The target was the dinitrogenase iron-molybdenum cofactor biosynthesis domain-containing protein from Halanaerobium.

Target sequence: MKLIIPAVGASNFETEIHENFGRANYFAVINCENNQIKFVNNTAANKSSGAGVGAAQLCADQNADAVAAYHFGPKAYEALKAAGIELLDLKEQKLIKEAFNDYQAGNLTEAEAGPGGHF

Starting minibinder sequence: SMLDKFREIAENLPERGVAIMLKKLREKEAQPFINYLKNVAEVEKLPEDIREKAREMVEYFEKNPGAFEELRPEMIRLAEEQYEKLKAKNQ

The predicted pose of the binder on its target:
Amino acid sequence: MKLIIPAVGASNFETEIHENFGRANYFAVINCENNQIKFVNNTAANKSSGAGVGAAQLCADQNADAVAAYHFGPKAYEALKAAGIELLDLKEQKLIKEAFNDYQAGNLTEAEAGPGGHF
Amino acid sequence: SMLDKFREIAENLPERGVAIMLKKLREKEAQPFINYLKNVAEVEKLPEDIREKAREMVEYFEKNPGAFEELRPEMIRLAEEQYEKLKAKNQ
């Protein structure tokens, strides 16, 4: 089971969560069975358009089961749902470690397709 | 008992948390469940006594090879029971 979290850097579990899923610098890819973490570059972050869809494809290529982030853009949301990836909202978590521990306890709320579609 | 500690942990998790715990218990090896308990022990939102029980279980399983296989069937039964209780409550 793999969890992905948008990250500002590529260091370790103490790395800060990036506020923007599609434009995050890195994705933390966590193996939930062995608590191993690796980081991949978000090559979609620099796209003039389609960054959210590109980021969702990167998550699918990593065989993600879930993604946790503060926000999902509407295109990213739809792409991740279409890939069968669970979307989870973050609120007060600041570090990847905090989000991961809350995920394991079932303390994260599923993201909704709602007002996040603002224009 | 270790099973009493396990029951108390399961009773303090939401439905989704119990589902994740069941996935770990159904793994072939013990380490995924041990790692899961380590993560649960660090969840600040959980009561301190529950987090301490998770730490005690980690220590027990790390020091007693074979204990996971011995207790696993009953831990699964307890977690399935709790999961069904939570599902009924949410209907």

All structures and binding outcomes described here were computed by a predictive model, and none was measured.

Round 1 applied K28->Q + Y36->R to the starting design, the first template, and predicted affinity decreased. Binder K28, in a loop, had no lasting contact, while Y36 on helix 3 had rested against target Q104. The variant could not be placed reliably on the target. Trading an aromatic ring for a flexible, charged side chain may have cost packing, but the two mutations were not separated.

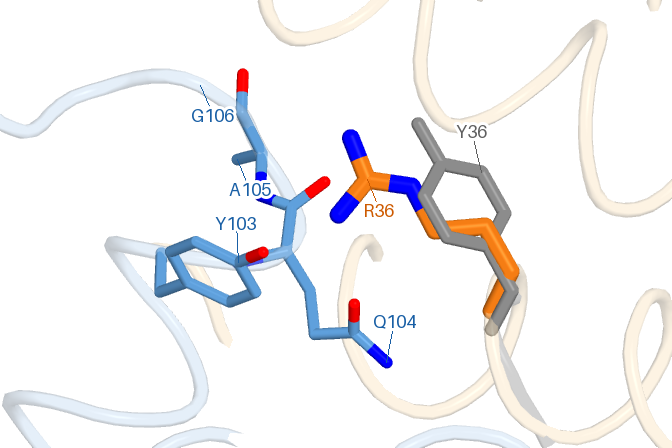
Y36->R overlaid on the template's pose, with the old side chain gray, the new one orange and target Y103, Q104, A105 and G106 blue. Throughout, dashed lines are the polar contacts of just the one model drawn; only those that persist from model to model count as bonds in the text.

Round 2 tried E42->A, which ranked worse. On binder helix 3, E42 had formed a salt bridge with target K97 and a hydrogen bond with target N101. Alanine can make neither, which may explain why no dependable binding mode emerged.

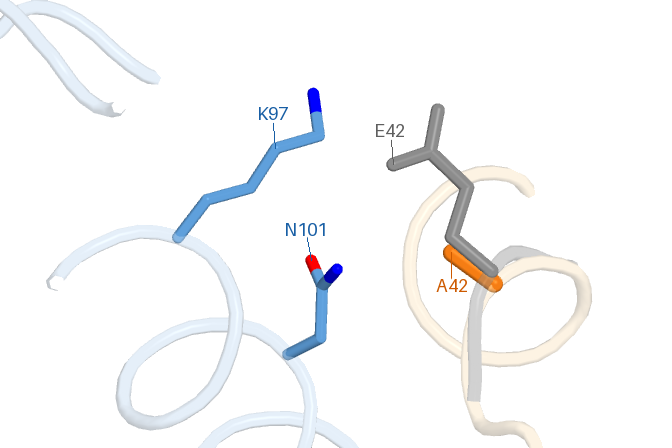
E42->A with target K97 and N101.

In round 3, E27->D + Y36->S had a positive predicted effect and became the template. Binder loop residue E27 had sat near the like charge of target E33, whereas the shorter aspartate made no persistent contact. Binder S36 only grazed target Q104, which gained a hydrogen bond from binder N39. Binder V43 lost its packing against target A105, and binder K45 its salt bridge to target D102. Reduced repulsion was a plausible source of the gain, though neither mutation was tested alone.

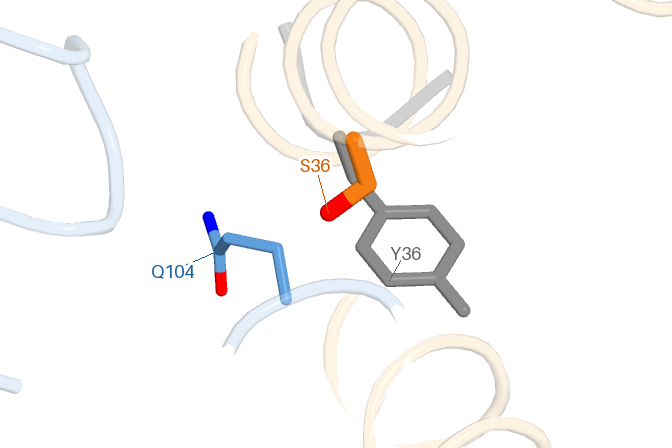
Y36->S beside target Q104.

Round 4 made D27->I, and predicted affinity increased, so the isoleucine was carried forward. It only brushed target E33, too little contact to explain the gain. Removing the remaining negative charge from this loop position may have suited the acidic target surface nearby.

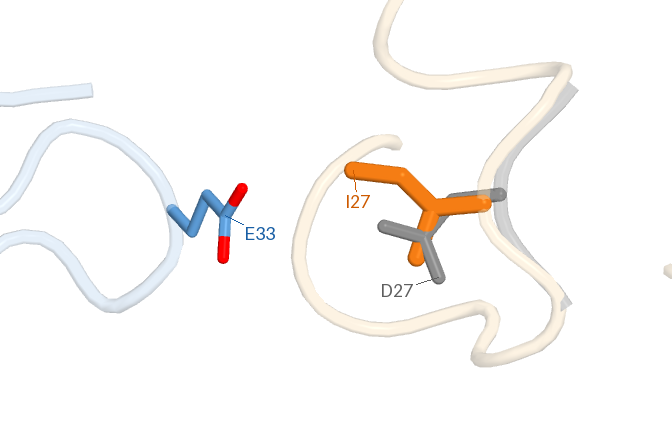
D27->I beside target E33.

With I20->N + N35->L in round 5, the modelled interaction became much weaker. Binder I20 on helix 2 had packed against target Q104. Binder N35 on helix 3 had hydrogen-bonded to the backbone of target E33 and leaned on the target's own N35. The variant had no trustworthy placement, and this round alone could not apportion the loss.

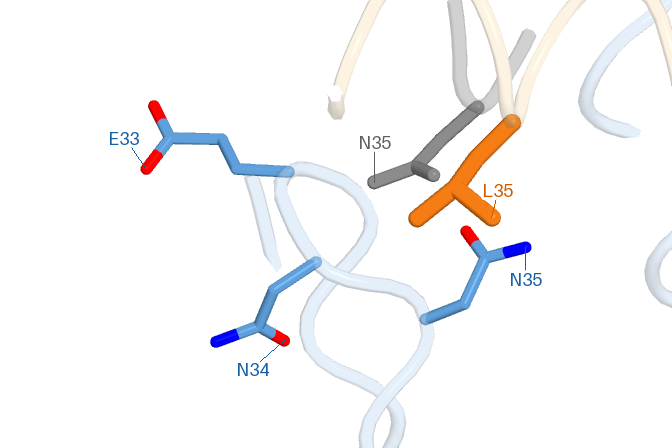
Binder N35->L with target E33, N34 and N35.

Round 6 tested I20->N alone, and it ranked far worse. Again no reliable complex was predicted, so this mutation was sufficient for a large loss. The isoleucine probably supplied a nonpolar surface against target Q104 that a polar amide could not replace.

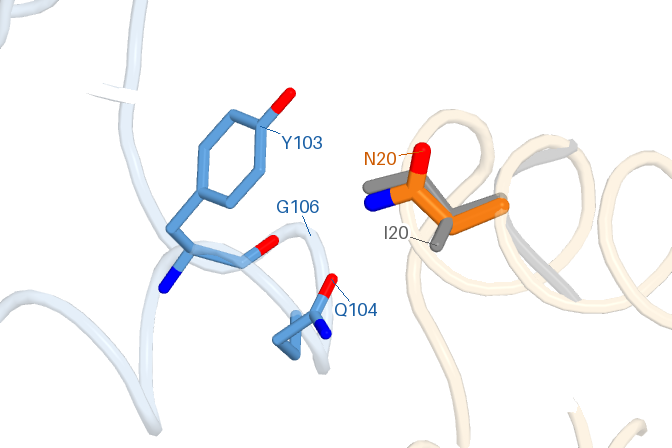
I20->N overlaid on the template's pose, near target Y103, Q104 and G106.

Round 7 combined S36->N + K45->R, with a negative predicted effect. Binder N36 gained a hydrogen bond to the backbone of target Q104, and the salt bridge from loop position 45 moved from target E92 to D102. Elsewhere, binder P32 and V40 lost their packing against target E33 and A105, respectively, and binder N39 lost its hydrogen bond to target N35. These losses may have outweighed the new polar contacts.

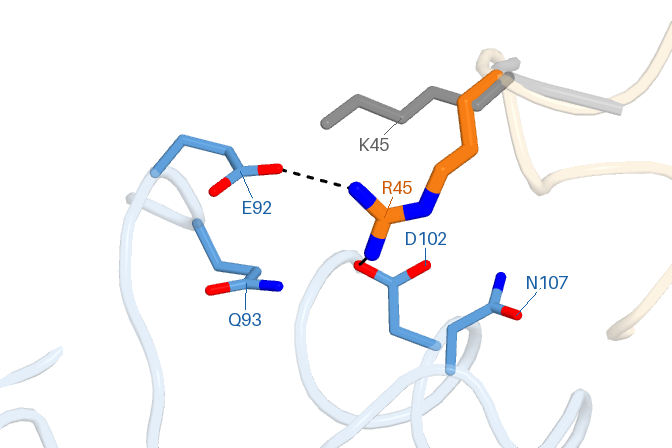
K45->R among target E92, Q93, D102 and N107.

Round 8 introduced L13->F + N39->R, and predicted affinity decreased sharply. Binder loop residue L13 had only skimmed target A105. Binder N39, however, had hydrogen-bonded to target N35, N101 and Q104 while nestling against F100, N101 and Q104. The variant found no convincing position on the target. Arginine was plausibly too long for a site fitted by a small amide, although the phenylalanine may also have contributed.

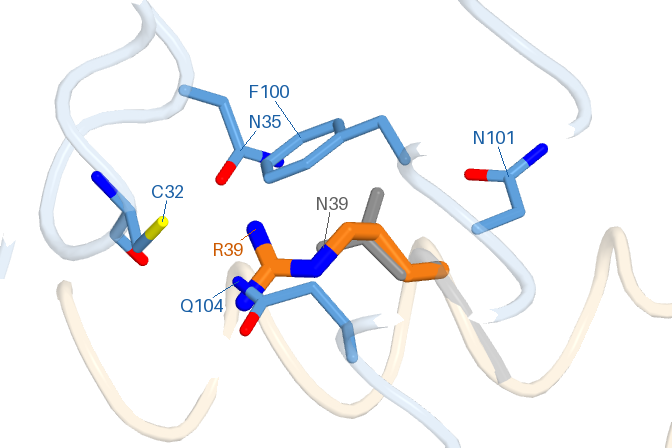
N39->R overlaid on the template's pose, with target C32, N35, F100, N101 and Q104.

In round 9, E42->Y made the modelled interaction much weaker. In this template binder E42 had only marginal contact with target N101, so lost contacts did not explain the size of the drop. A bulky ring may have been hard to accommodate, but the variant's placement was too uncertain to tell.

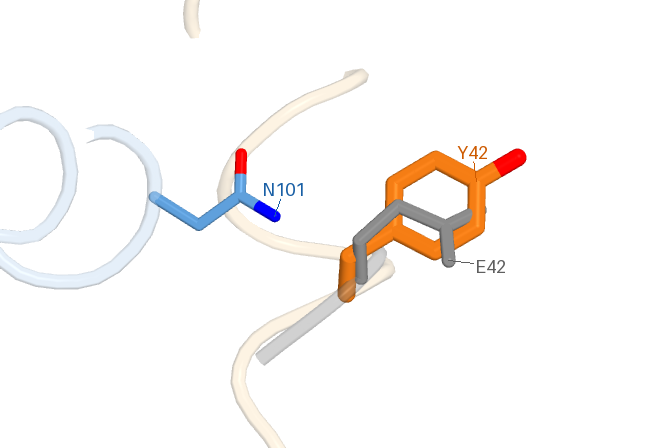
E42->Y beside target N101.

Round 10 paired Q31->A + S36->Y, which ranked better and became the template. Binder position 31 on helix 3 scarcely touched target E33 before or after. The restored Y36 lay against target Q104 and hydrogen-bonded to its backbone, where serine had hardly reached. Binder L13 and V43 gained packing against target A105 as V40 lost it, and binder K24 gained a salt bridge to target E33. The contacts suggested tyrosine as a contributor, but its effect was not isolated.

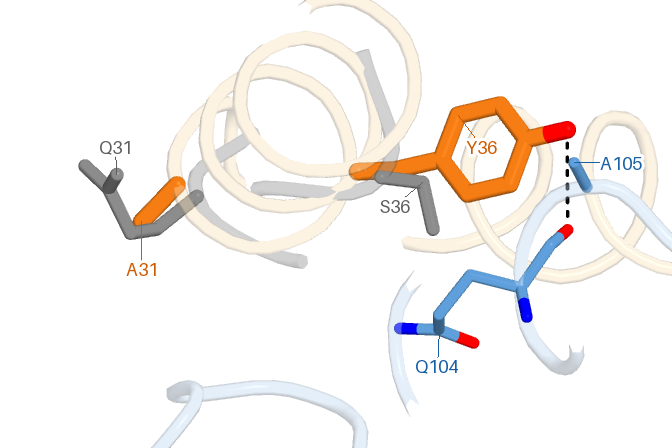
Q31->A + S36->Y with target Q104 and A105.

Round 11 tried D49->E, and predicted affinity was essentially unchanged, so the template stayed. Neither acid at this position on binder helix 4 held a contact with the target.

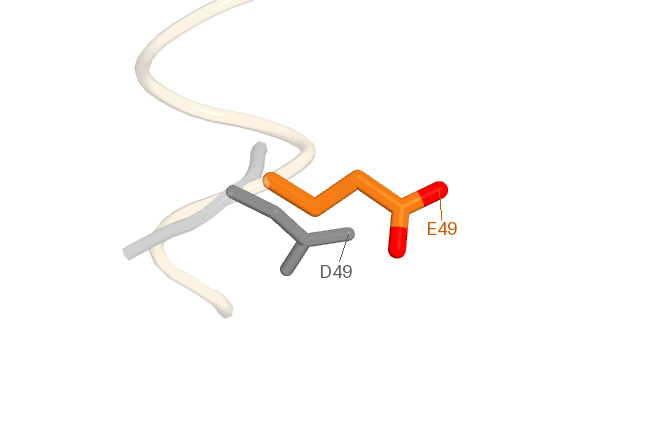
D49->E, with no target residue near enough to draw.

In round 12, A30->P + D49->E ranked about level with the template and was not kept. Binder position 30 on helix 3, like position 49, made no sustained target contact with either side chain.

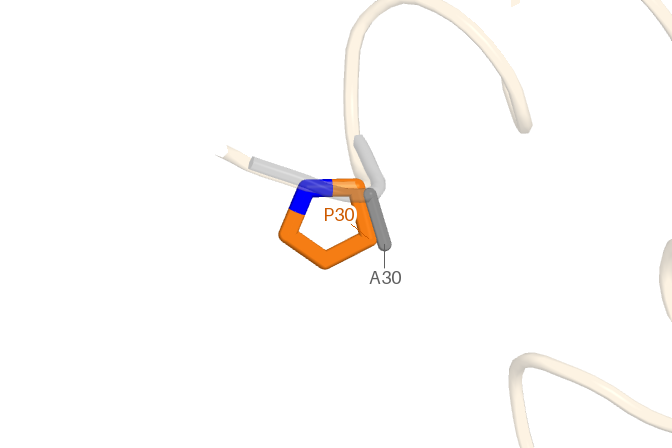
A30->P, with no target residue within drawing range.

Round 13 made N35->L in the binder, with a roughly neutral predicted effect. The hydrogen bonds to the backbone of target E33 and to target N35 disappeared, while leucine packed against target N34 and N35. Packing may have compensated for the polar contacts, and the result fitted I20->N having driven the loss in round 5. The template kept its asparagine.

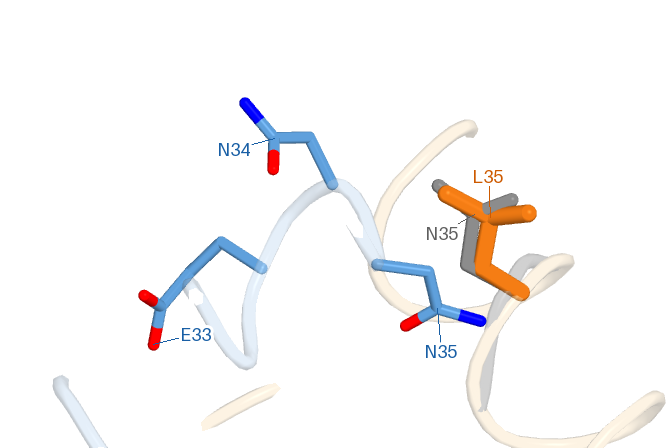
Binder N35->L beside target E33, N34 and N35.

Round 14 tested A30->P alone, and the modelled interaction was about as strong as before. Neither alanine nor proline engaged the target, and the mutation was not carried forward.

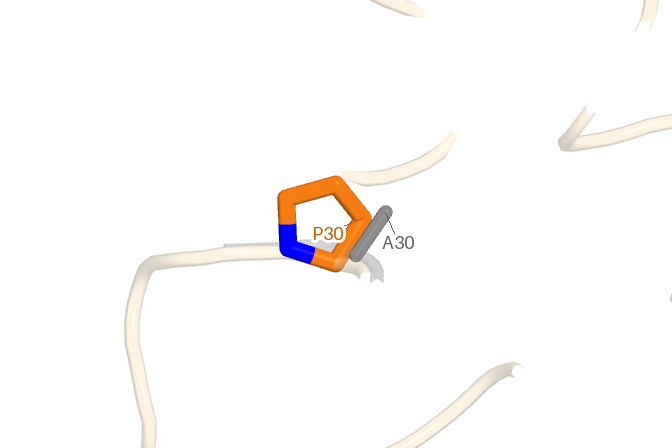
A30->P, with no target residue close enough to show.

Round 15 applied K24->A + N35->Q, and the predicted effect was strongly negative. Binder K24 on helix 2 had hydrogen-bonded to the backbone of target C32 and formed a salt bridge with target E33, and alanine did neither. Binder Q35 packed against target N34 and N35 without the earlier hydrogen bonds. Binder Y36 and N39 also lost their hydrogen bonds to target Q104, and N39 its bond to target N101, while binder K23 and I27 settled against target M1 and E33, respectively. Because leucine at position 35 had made similar contacts harmlessly, losing the lysine seemed the likelier cause, though it was not tested alone.

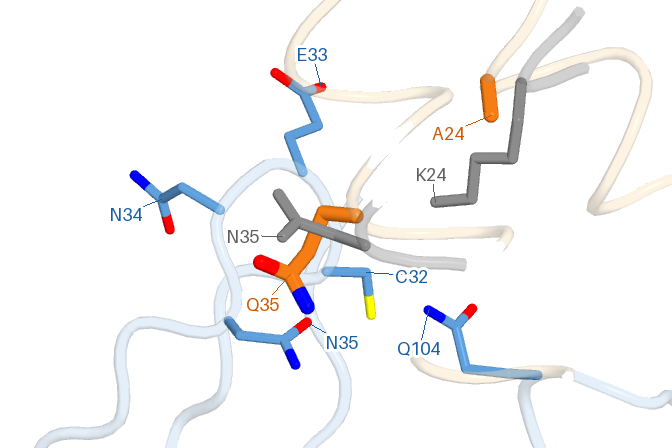
Binder K24->A + N35->Q with target C32, E33, N34, N35 and Q104.

With I20->N + Y36->S in round 16, predicted affinity decreased greatly. Both binder side chains had pressed against target Q104, and Y36 had also bonded to its backbone. No credible binding mode remained. This agreed with round 6, leaving any added cost of the serine unknown.

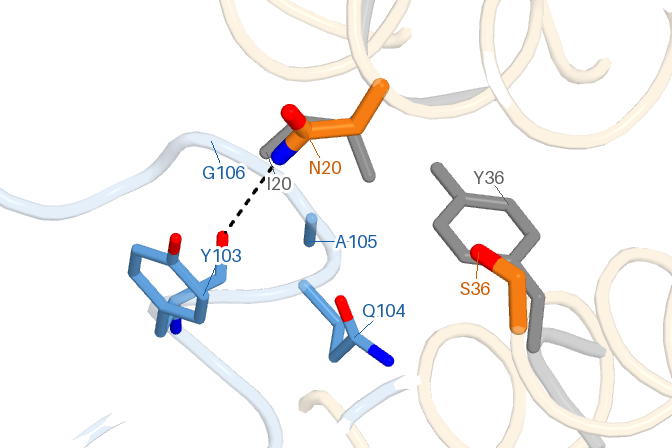
I20->N + Y36->S with target Y103, Q104, A105 and G106.

Round 17 tried I27->K, which ranked worse. The lysine formed a salt bridge with target E33, which isoleucine had only brushed, and binder N35 gained packing against target N34. These contacts did not explain the decline. Possibly an exposed salt bridge offered little when binder K24 already paired with the same glutamate.

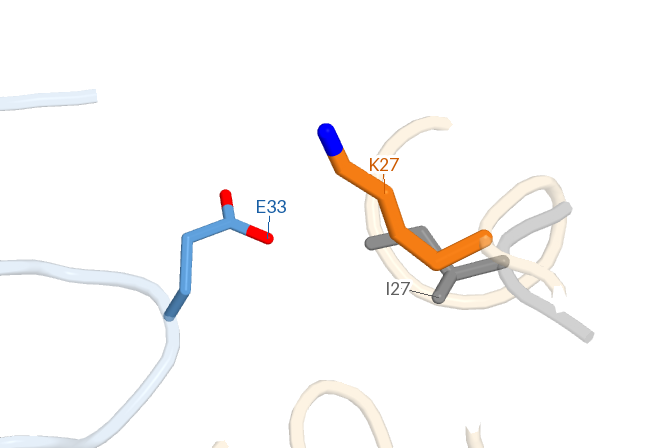
I27->K beside target E33.

The best design was the template from round 10, which ranked far better than the start and had a confidently predicted interface. Its net mutations were E27->I + Q31->A, since position 36 had returned to tyrosine.

Final sequence: SMLDKFREIAENLPERGVAIMLKKLRIKEAAPFINYLKNVAEVEKLPEDIREKAREMVEYFEKNPGAFEELRPEMIRLAEEQYEKLKAKNQ

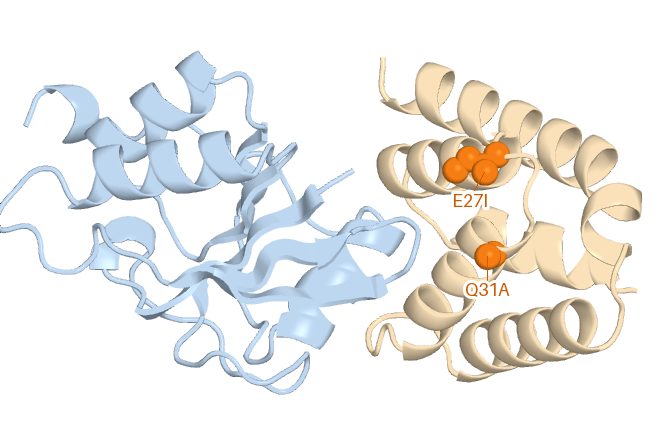
The whole final complex, with the target pale blue, the binder pale orange and the side chains that differ from the start as orange spheres.

The predictions favored a binder that held two target patches, F100 to G106 and C32 to N35. Around target Q104, they favored a nonpolar isoleucine at binder position 20, the clearest requirement. On the evidence of paired mutations, they also favored tyrosine at 36 and a compact, hydrogen-bonding asparagine at 39, which linked both patches. Near target E33, the preferred binder arrangement was lysine at 24 with an uncharged isoleucine at 27, while position 35 accepted asparagine or leucine. Binder L13 and V43 added packing against target A105, and binder R16 and K45 formed salt bridges to target E86 and E92, although none of these was tested individually.

The predictions disfavored asparagine at binder position 20, either charge at 27, and replacing E42 with alanine or tyrosine. Arginine at 36, 39 or 45 and alanine at 24 appeared only in pairs that ranked worse. Mutations at 30 and 49, away from the target, made little difference, and an extra salt bridge or hydrogen bond did not by itself ensure higher predicted affinity.